User: A loop tyrosine juts into the binding site of this target, an SCP domain-containing protein from a flowering plant. How does the 64-residue minibinder sit against it?

Target: MTIGLIASLFISLSRGYETSSDMVQHFLDSHNQARAKVGVPPLKWEPLLATYARVYSNQRRGDCQLIHSTSPYFGENIFWGQGSHWSARDAVEAWVREEQDYHYETNTCSGPDCTHYTQLVWRNTQMVGCAKIICNSGDTFVTCEYYPPGNYVGSRPY

Starting binder: QFLDDNEEIAIFAQDPELAAILAEDDGTLSRAERRQRRLRARVAHYLRKEFGLSLEDVLAEEAQ

Backbone model:
Amino acid sequence: MTIGLIASLFISLSRGYETSSDMVQHFLDSHNQARAKVGVPPLKWEPLLATYARVYSNQRRGDCQLIHSTSPYFGENIFWGQGSHWSARDAVEAWVREEQDYHYETNTCSGPDCTHYTQLVWRNTQMVGCAKIICNSGDTFVTCEYYPPGNYVGSRPY
Amino acid sequence: QFLDDNEEIAIFAQDPELAAILAEDDGTLSRAERRQRRLRARVAHYLRKEFGLSLEDVLAEEAQ
């Protein structure tokens, strides 16, 4: 009956359910919010990069190990989270948080890694495509691919 | 770590699928069309090299 359908949809939305079209927008918005903060142009979604990201993420489904795909053509950010509840925004925000350790004036990192952040805000990168999967363990694995690649050694992102 | 344009062209010339993509450029493509064609070639190359997968088959599977 109509009341039951509305309640079911409302419960799904209130739990933070993420459709595939919502996920694309969540990846883009989170990237572009951080890029706007530092005055670089927004990224455009690229389905071919998302296809690559999905295929690569699926290769990791069995072990969920935080290992890069080694492509020389694309920049790449990867994320792992224990459990299945991690969203696209959660993964991107984890990368953006590295900004707190990034020191632009010296182009140095005071934490364990700032390269996810610097790729994310890389001015000359124009396109992004991402995928999120649930590994066999039940954990979350996220891959984003960037073109042109950033993080050239010795260069600032912006 | 990233290939320059000449190295990339040499790699593409040795692969029939990628060589076909390069041969389609008759000099009339815009800068944006050329960039998109090269991106497709790069994705196709890496999917086959690293995973043994055809981009065409992967895209067909996604369309289902």

Model: Every structure and outcome here is predicted, and none comes from measurement. That tyrosine, Tyr73, meets binder Leu3, Arg42, His45 and Tyr46. The binder's third helix also lies along a target helix bearing Leu48, Tyr52 and Val55, while its fourth reaches target Thr51 and Arg54.

User: Evaluate binder leucine 53 to methionine: better binder, worse binder, or equivalent?

Model: Equivalent, by prediction. This loop leucine only grazes target Val55, whereas the longer methionine rests against it. The fuller contact brings no clear benefit, so the starting design stays.

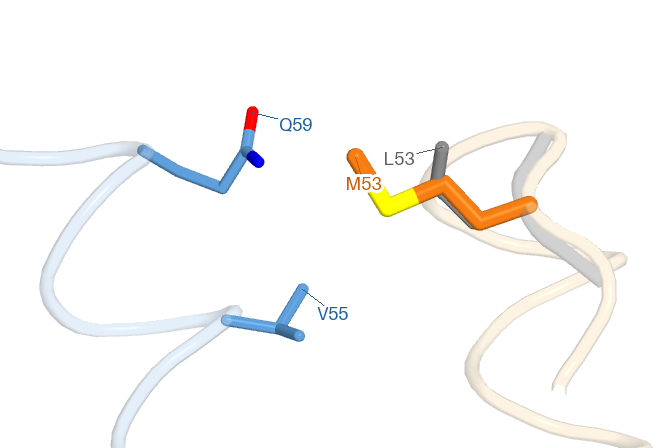
Leucine 53 to methionine, with the old side chain gray, the new one orange, and target Val55 and Gln59 blue. Here and below, any dashes link polar atoms that lie close in one sampled model; the text counts only contacts that most of the models share.

User: Is the phenylalanine 2 to threonine variant going to bind the target worse?

Model: No, about equally in the model. The ring, in the binder's opening loop, touches target Pro72, Pro149 and Tyr152, and threonine finds no lasting partner. Those ring contacts seem to contribute little. The substitution is not kept.

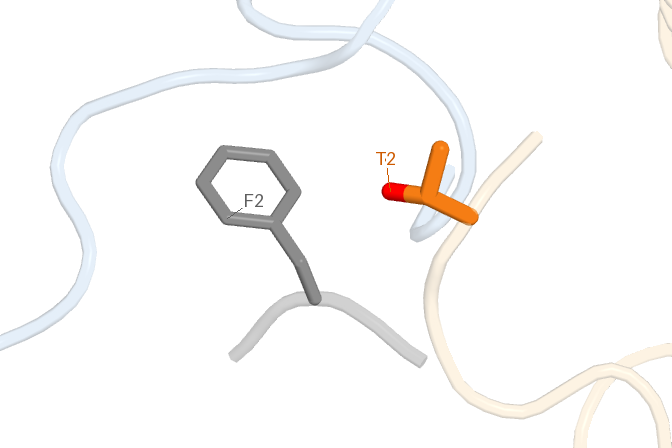
Phenylalanine 2 to threonine, with the old binder laid onto the new pose.

User: Tighter or looser binding after tyrosine 46 to glutamate?

Model: Tighter, as predicted. From the third helix, the tyrosine contacts target Tyr52, Ser71, Pro72 and Tyr73, and glutamate keeps all but Pro72. A slimmer, charged side chain may suit this hydroxyl-rich spot better than a bulky ring. This becomes the best design so far.

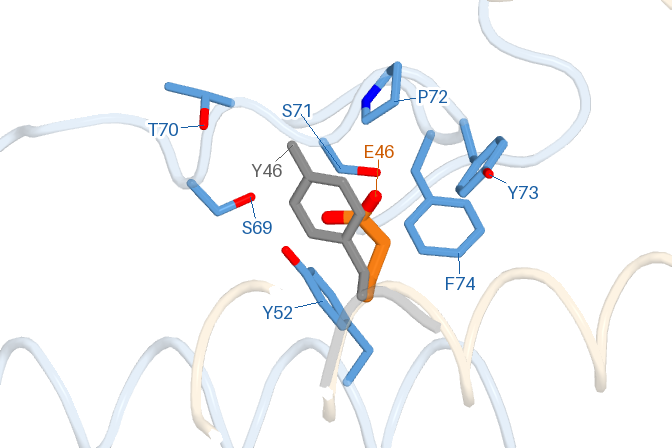
Tyrosine 46 to glutamate, beside target Tyr52 and the loop from Ser69 to Phe74.

User: Which direction does binding move with arginine 40 to glutamine plus glutamate 50 to leucine?

Model: Nowhere; predicted binding stays flat. Both sit in the third helix. Glutamine retains only a trace of the arginine's contact with target Leu48, and position 50 trades a faint touch on target Ser69 and Thr70 for one on Tyr52. Their separate effects are unknown, and neither is carried forward.

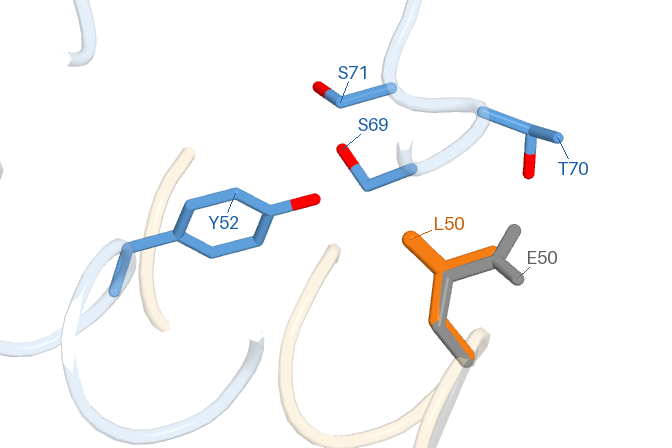
Glutamate 50 to leucine, near target Tyr52, Ser69, Thr70 and Ser71.

User: Predict the consequence of histidine 45 to tyrosine for target engagement.

Model: Probably stronger engagement. The histidine, in the third helix, touches target Tyr73 and hydrogen-bonds to it. Tyrosine keeps the contact without the bond, while new hydrogen bonds join binder Glu8 to Tyr73 and binder Glu50 to target Tyr52. The larger ring may settle the surrounding interface, although binder Leu3 leaves Tyr73. Tyr45 joins Glu46 in the best design so far.

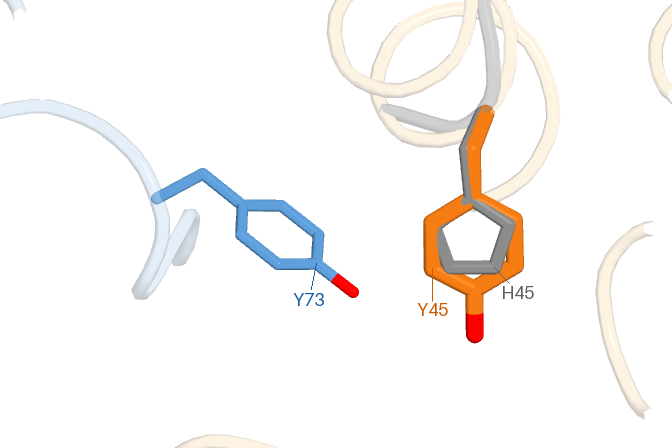
Histidine 45 to tyrosine, next to target Tyr73.

User: Evaluate asparagine 6 to proline with leucine 18 to alanine: better, worse, or equivalent?

Model: A better binder, by prediction. These positions, in the first and second helices, make no stable target contact before or after. Elsewhere, binder Phe2 moves from target Pro72 to Pro148, binder Leu3 gains target Tyr147, and binder Leu39 shifts from Tyr147 to target Leu48. An indirect effect on the binder's shape is plausible, but neither substitution can be credited alone. Both are carried forward.

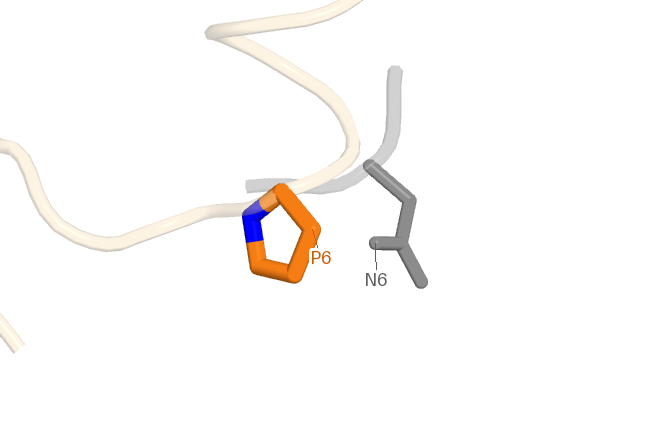
Asparagine 6 to proline, with the old binder superimposed on the new pose.

User: Will the phenylalanine 2 to asparagine variant bind worse?

Model: No, it is expected to bind about equally. The ring's contact with target Pro148 gives way to a glancing one with Tyr147, and binder Glu8 and Phe12 lose touch with target Tyr73. Again the ring looks dispensable, but the best design so far stays as it is.

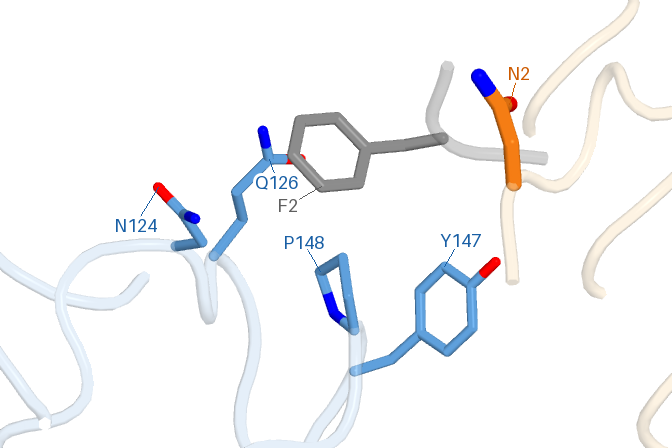
Phenylalanine 2 to asparagine, with target Asn124, Gln126, Tyr147 and Pro148.

User: Tighter or looser after glutamate 8 to phenylalanine and leucine 47 to valine?

Model: Looser, in the model. Position 8, in the first helix, contacts target Tyr73 either way. Binder Leu47, in the third, lies against target Tyr52 and Val55, whereas valine hardly reaches Tyr52. Lost hydrophobic contact is a likely cause, though this trial cannot separate the substitutions. Both are dropped.

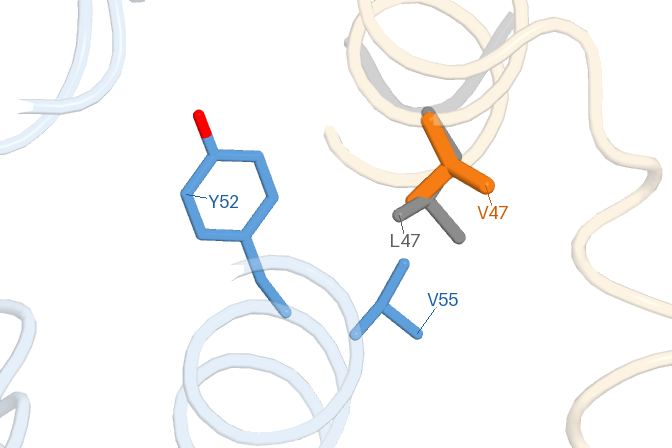
Leucine 47 to valine, facing target Tyr52 and Val55.

User: Which way does binding move with arginine 40 to valine and leucine 47 to arginine?

Model: Steeply downward, by prediction. Beforehand, binder Arg40 contacts target Leu48, and binder Leu47 covers target Tyr52 and Val55. The variant cannot be placed reliably on the target, so its contacts are unknown. Burying a charge in that hydrophobic patch could be costly, and valine is a poor helix former, but either reason is an inference. Neither substitution is kept.

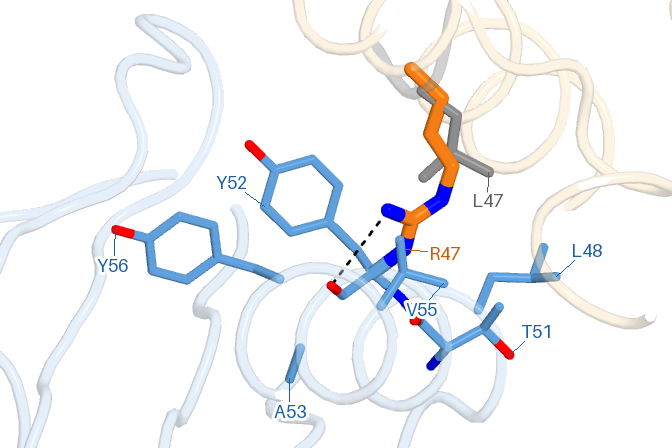
Leucine 47 to arginine, with target residues including Leu48, Tyr52 and Val55.

User: Predict what leucine 3 to phenylalanine plus arginine 35 to asparagine does to engagement.

Model: Probably no change. In the opening loop, phenylalanine still touches target Tyr147 but lacks the leucine's backbone hydrogen bond to it. In the third helix, asparagine gives up the arginine's hydrogen bond to target Gln126. Neither bond appears essential, and the pair is not adopted.

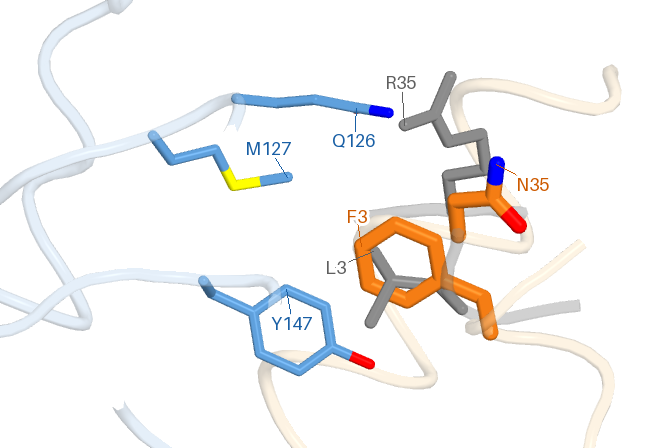
Leucine 3 to phenylalanine and arginine 35 to asparagine, with target Gln126, Met127 and Tyr147.

User: Evaluate leucine 53 to methionine, now on the best design so far: better, worse, or equivalent?

Model: Equivalent again, as computed. Methionine once more turns a marginal contact with target Val55 into a steady one. Binder Leu47, Phe51 and Val58 already touch that valine, which may leave little to gain. Leucine stays.

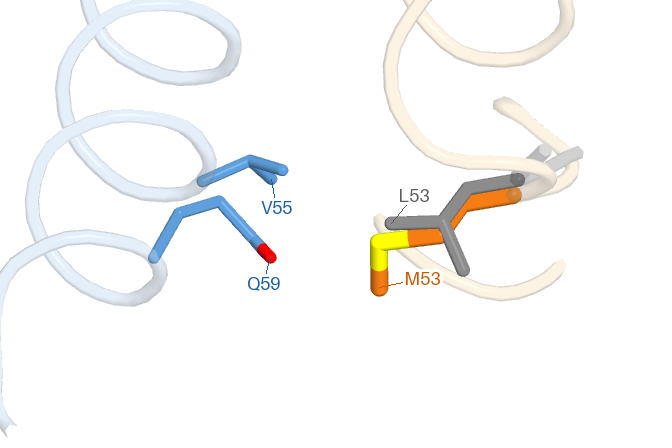
Leucine 53 to methionine, beside target Val55 and Gln59.

User: Is the valine 43 to isoleucine variant going to bind worse?

Model: No, about equally, by prediction. This third-helix valine touches target Leu48, and isoleucine's extra carbon extends the contact to Phe74. Meanwhile binder Arg42 loses target Tyr147 and binder Phe12 loses target Tyr73, so gains and losses may cancel. Valine is retained.

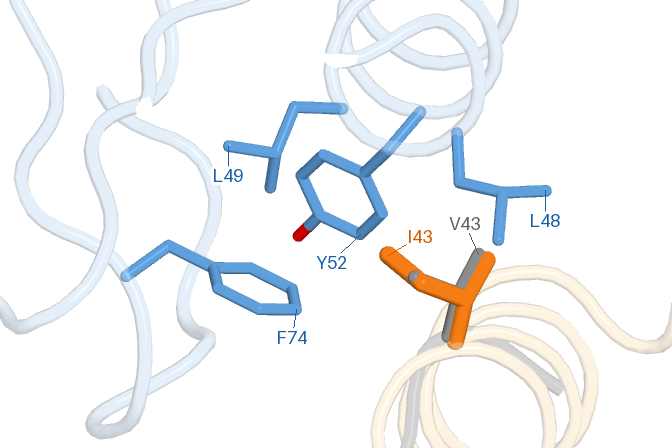
Valine 43 to isoleucine, among target Leu48, Leu49, Tyr52 and Phe74.

User: Tighter or looser after glutamate 8 to aspartate with alanine 18 to glycine?

Model: Looser, the prediction says. The shorter aspartate only skims target Tyr73, which glutamate reaches well. Position 18 has no lasting target contact either way, but glycine could destabilize the second helix. Either or both may be responsible, and neither is kept.

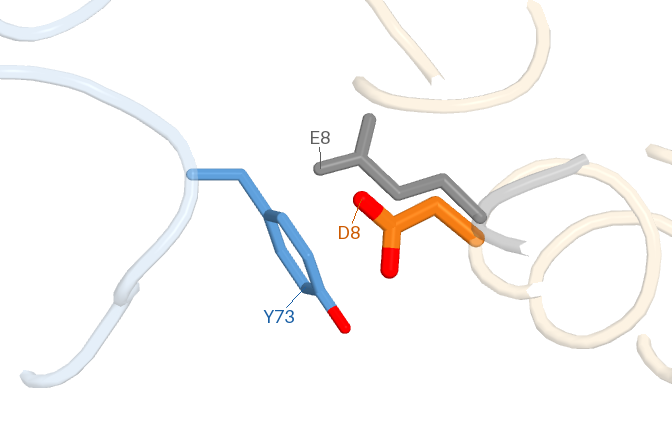
Glutamate 8 to aspartate near target Tyr73, with the old binder laid onto the new pose.

User: Which direction does binding move with arginine 42 to isoleucine?

Model: It stays level in the model. From the third helix, both side chains lie against target Tyr73, Phe74 and Tyr147, but only arginine hydrogen-bonds to Tyr147. This suggests that nonpolar contact with the rings is enough here. With no clear gain, arginine remains.

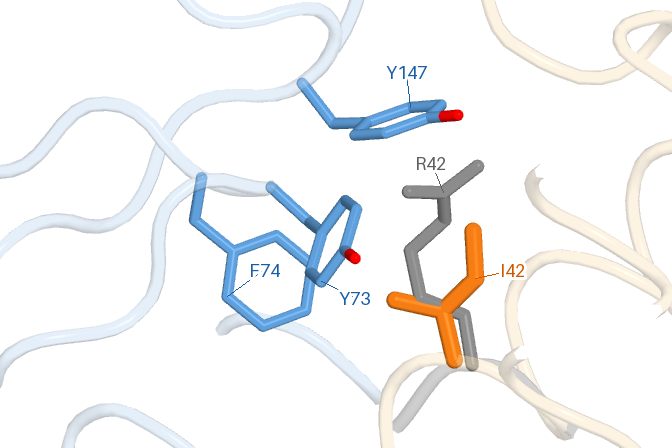
Arginine 42 to isoleucine, against target Tyr73, Phe74 and Tyr147.

User: Predict the consequence of arginine 40 to leucine for engagement.

Model: Probably weaker engagement. Both residues touch target Leu48, so the contacts do not explain the drop. Since glutamine is tolerated in a paired trial, the position may prefer a long side chain with a polar tip. Arginine stays.

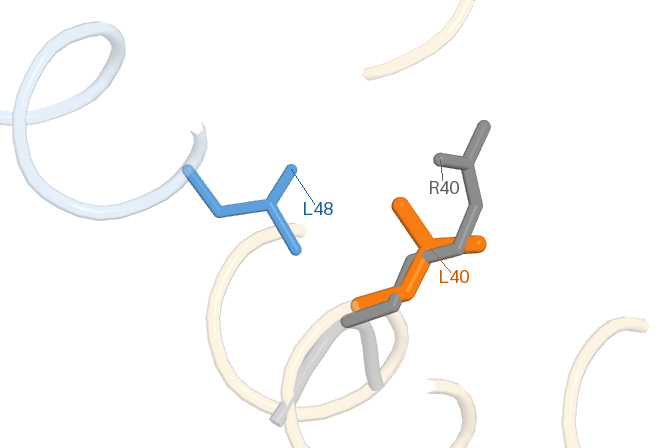
Arginine 40 to leucine, next to target Leu48.

User: Evaluate binder glutamate 46 to arginine: better, worse, or equivalent?

Model: A worse binder, by prediction. In the best design so far, the glutamate nestles among target Tyr52, Ser71, Tyr73 and Phe74 and hydrogen-bonds to Ser71. Arginine loses Phe74 and bonds to the backbone of target Thr70 instead. Because tyrosine also trails glutamate, the spot seems to favor a smaller, acidic side chain. Glutamate is kept.

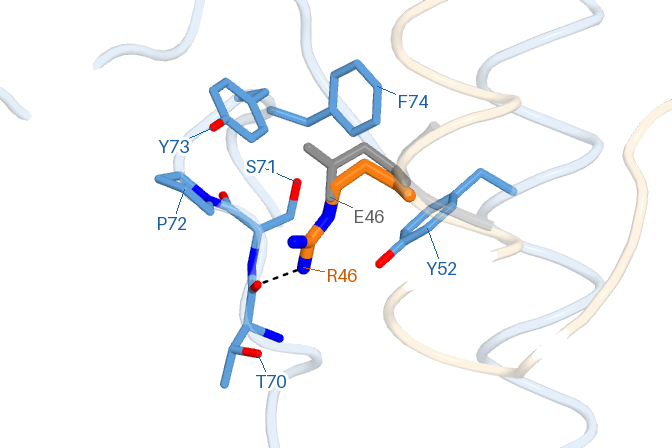
Glutamate 46 to arginine, with target Tyr52 and the loop from Thr70 to Phe74.

User: Which design comes out best overall?

Model: The one combining asparagine 6 to proline, leucine 18 to alanine, histidine 45 to tyrosine and tyrosine 46 to glutamate. It is predicted to bind far better than the start, with a confidently modelled interface.

Final binder: QFLDDPEEIAIFAQDPEAAAILAEDDGTLSRAERRQRRLRARVAYELRKEFGLSLEDVLAEEAQ

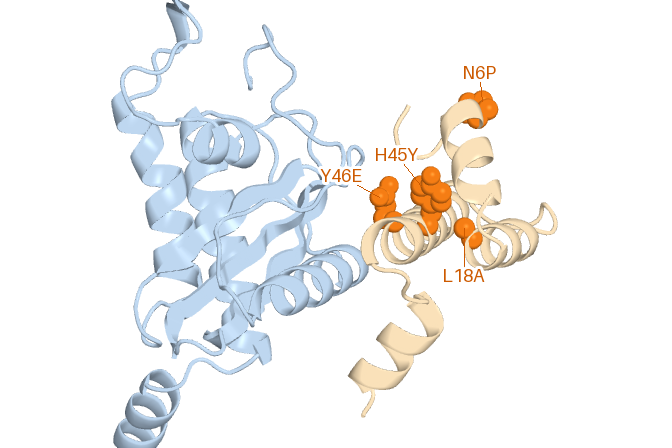
The final complex, with the target pale blue, the binder pale orange, and side chains that differ from the start as orange spheres.

User: What does this target want from a binder?

Model: The predictions favor a helix that is polar toward the target's loop and hydrophobic toward its helix. On the loop side, they favor glutamate at binder position 46, bonded to target Ser71, and tyrosine over histidine at 45. Binder Glu50 adds hydrogen bonds to target Tyr52, Thr70 and Ser71, while binder Glu8, Phe12 and Arg42 surround target Tyr73. Isoleucine serves about as well at 42.

On the helix side, binder Leu39, Val43, Leu47, Phe51 and Val58 cover the patch around target Leu48, Tyr52 and Val55, and binder Glu62 forms a salt bridge with target Arg54. Of those binder positions, only 43 and 47 are varied in these trials. Away from the interface, Pro6 and Ala18 are favored as a pair, whereas a ring at 2 or extra reach at 43 or 53 adds little.

The predictions argue against tyrosine or arginine at binder position 46 and leucine at 40. Less certainly, because the evidence comes from paired substitutions, they also discourage shortening or charging Leu47, replacing Glu8, and putting glycine at 18.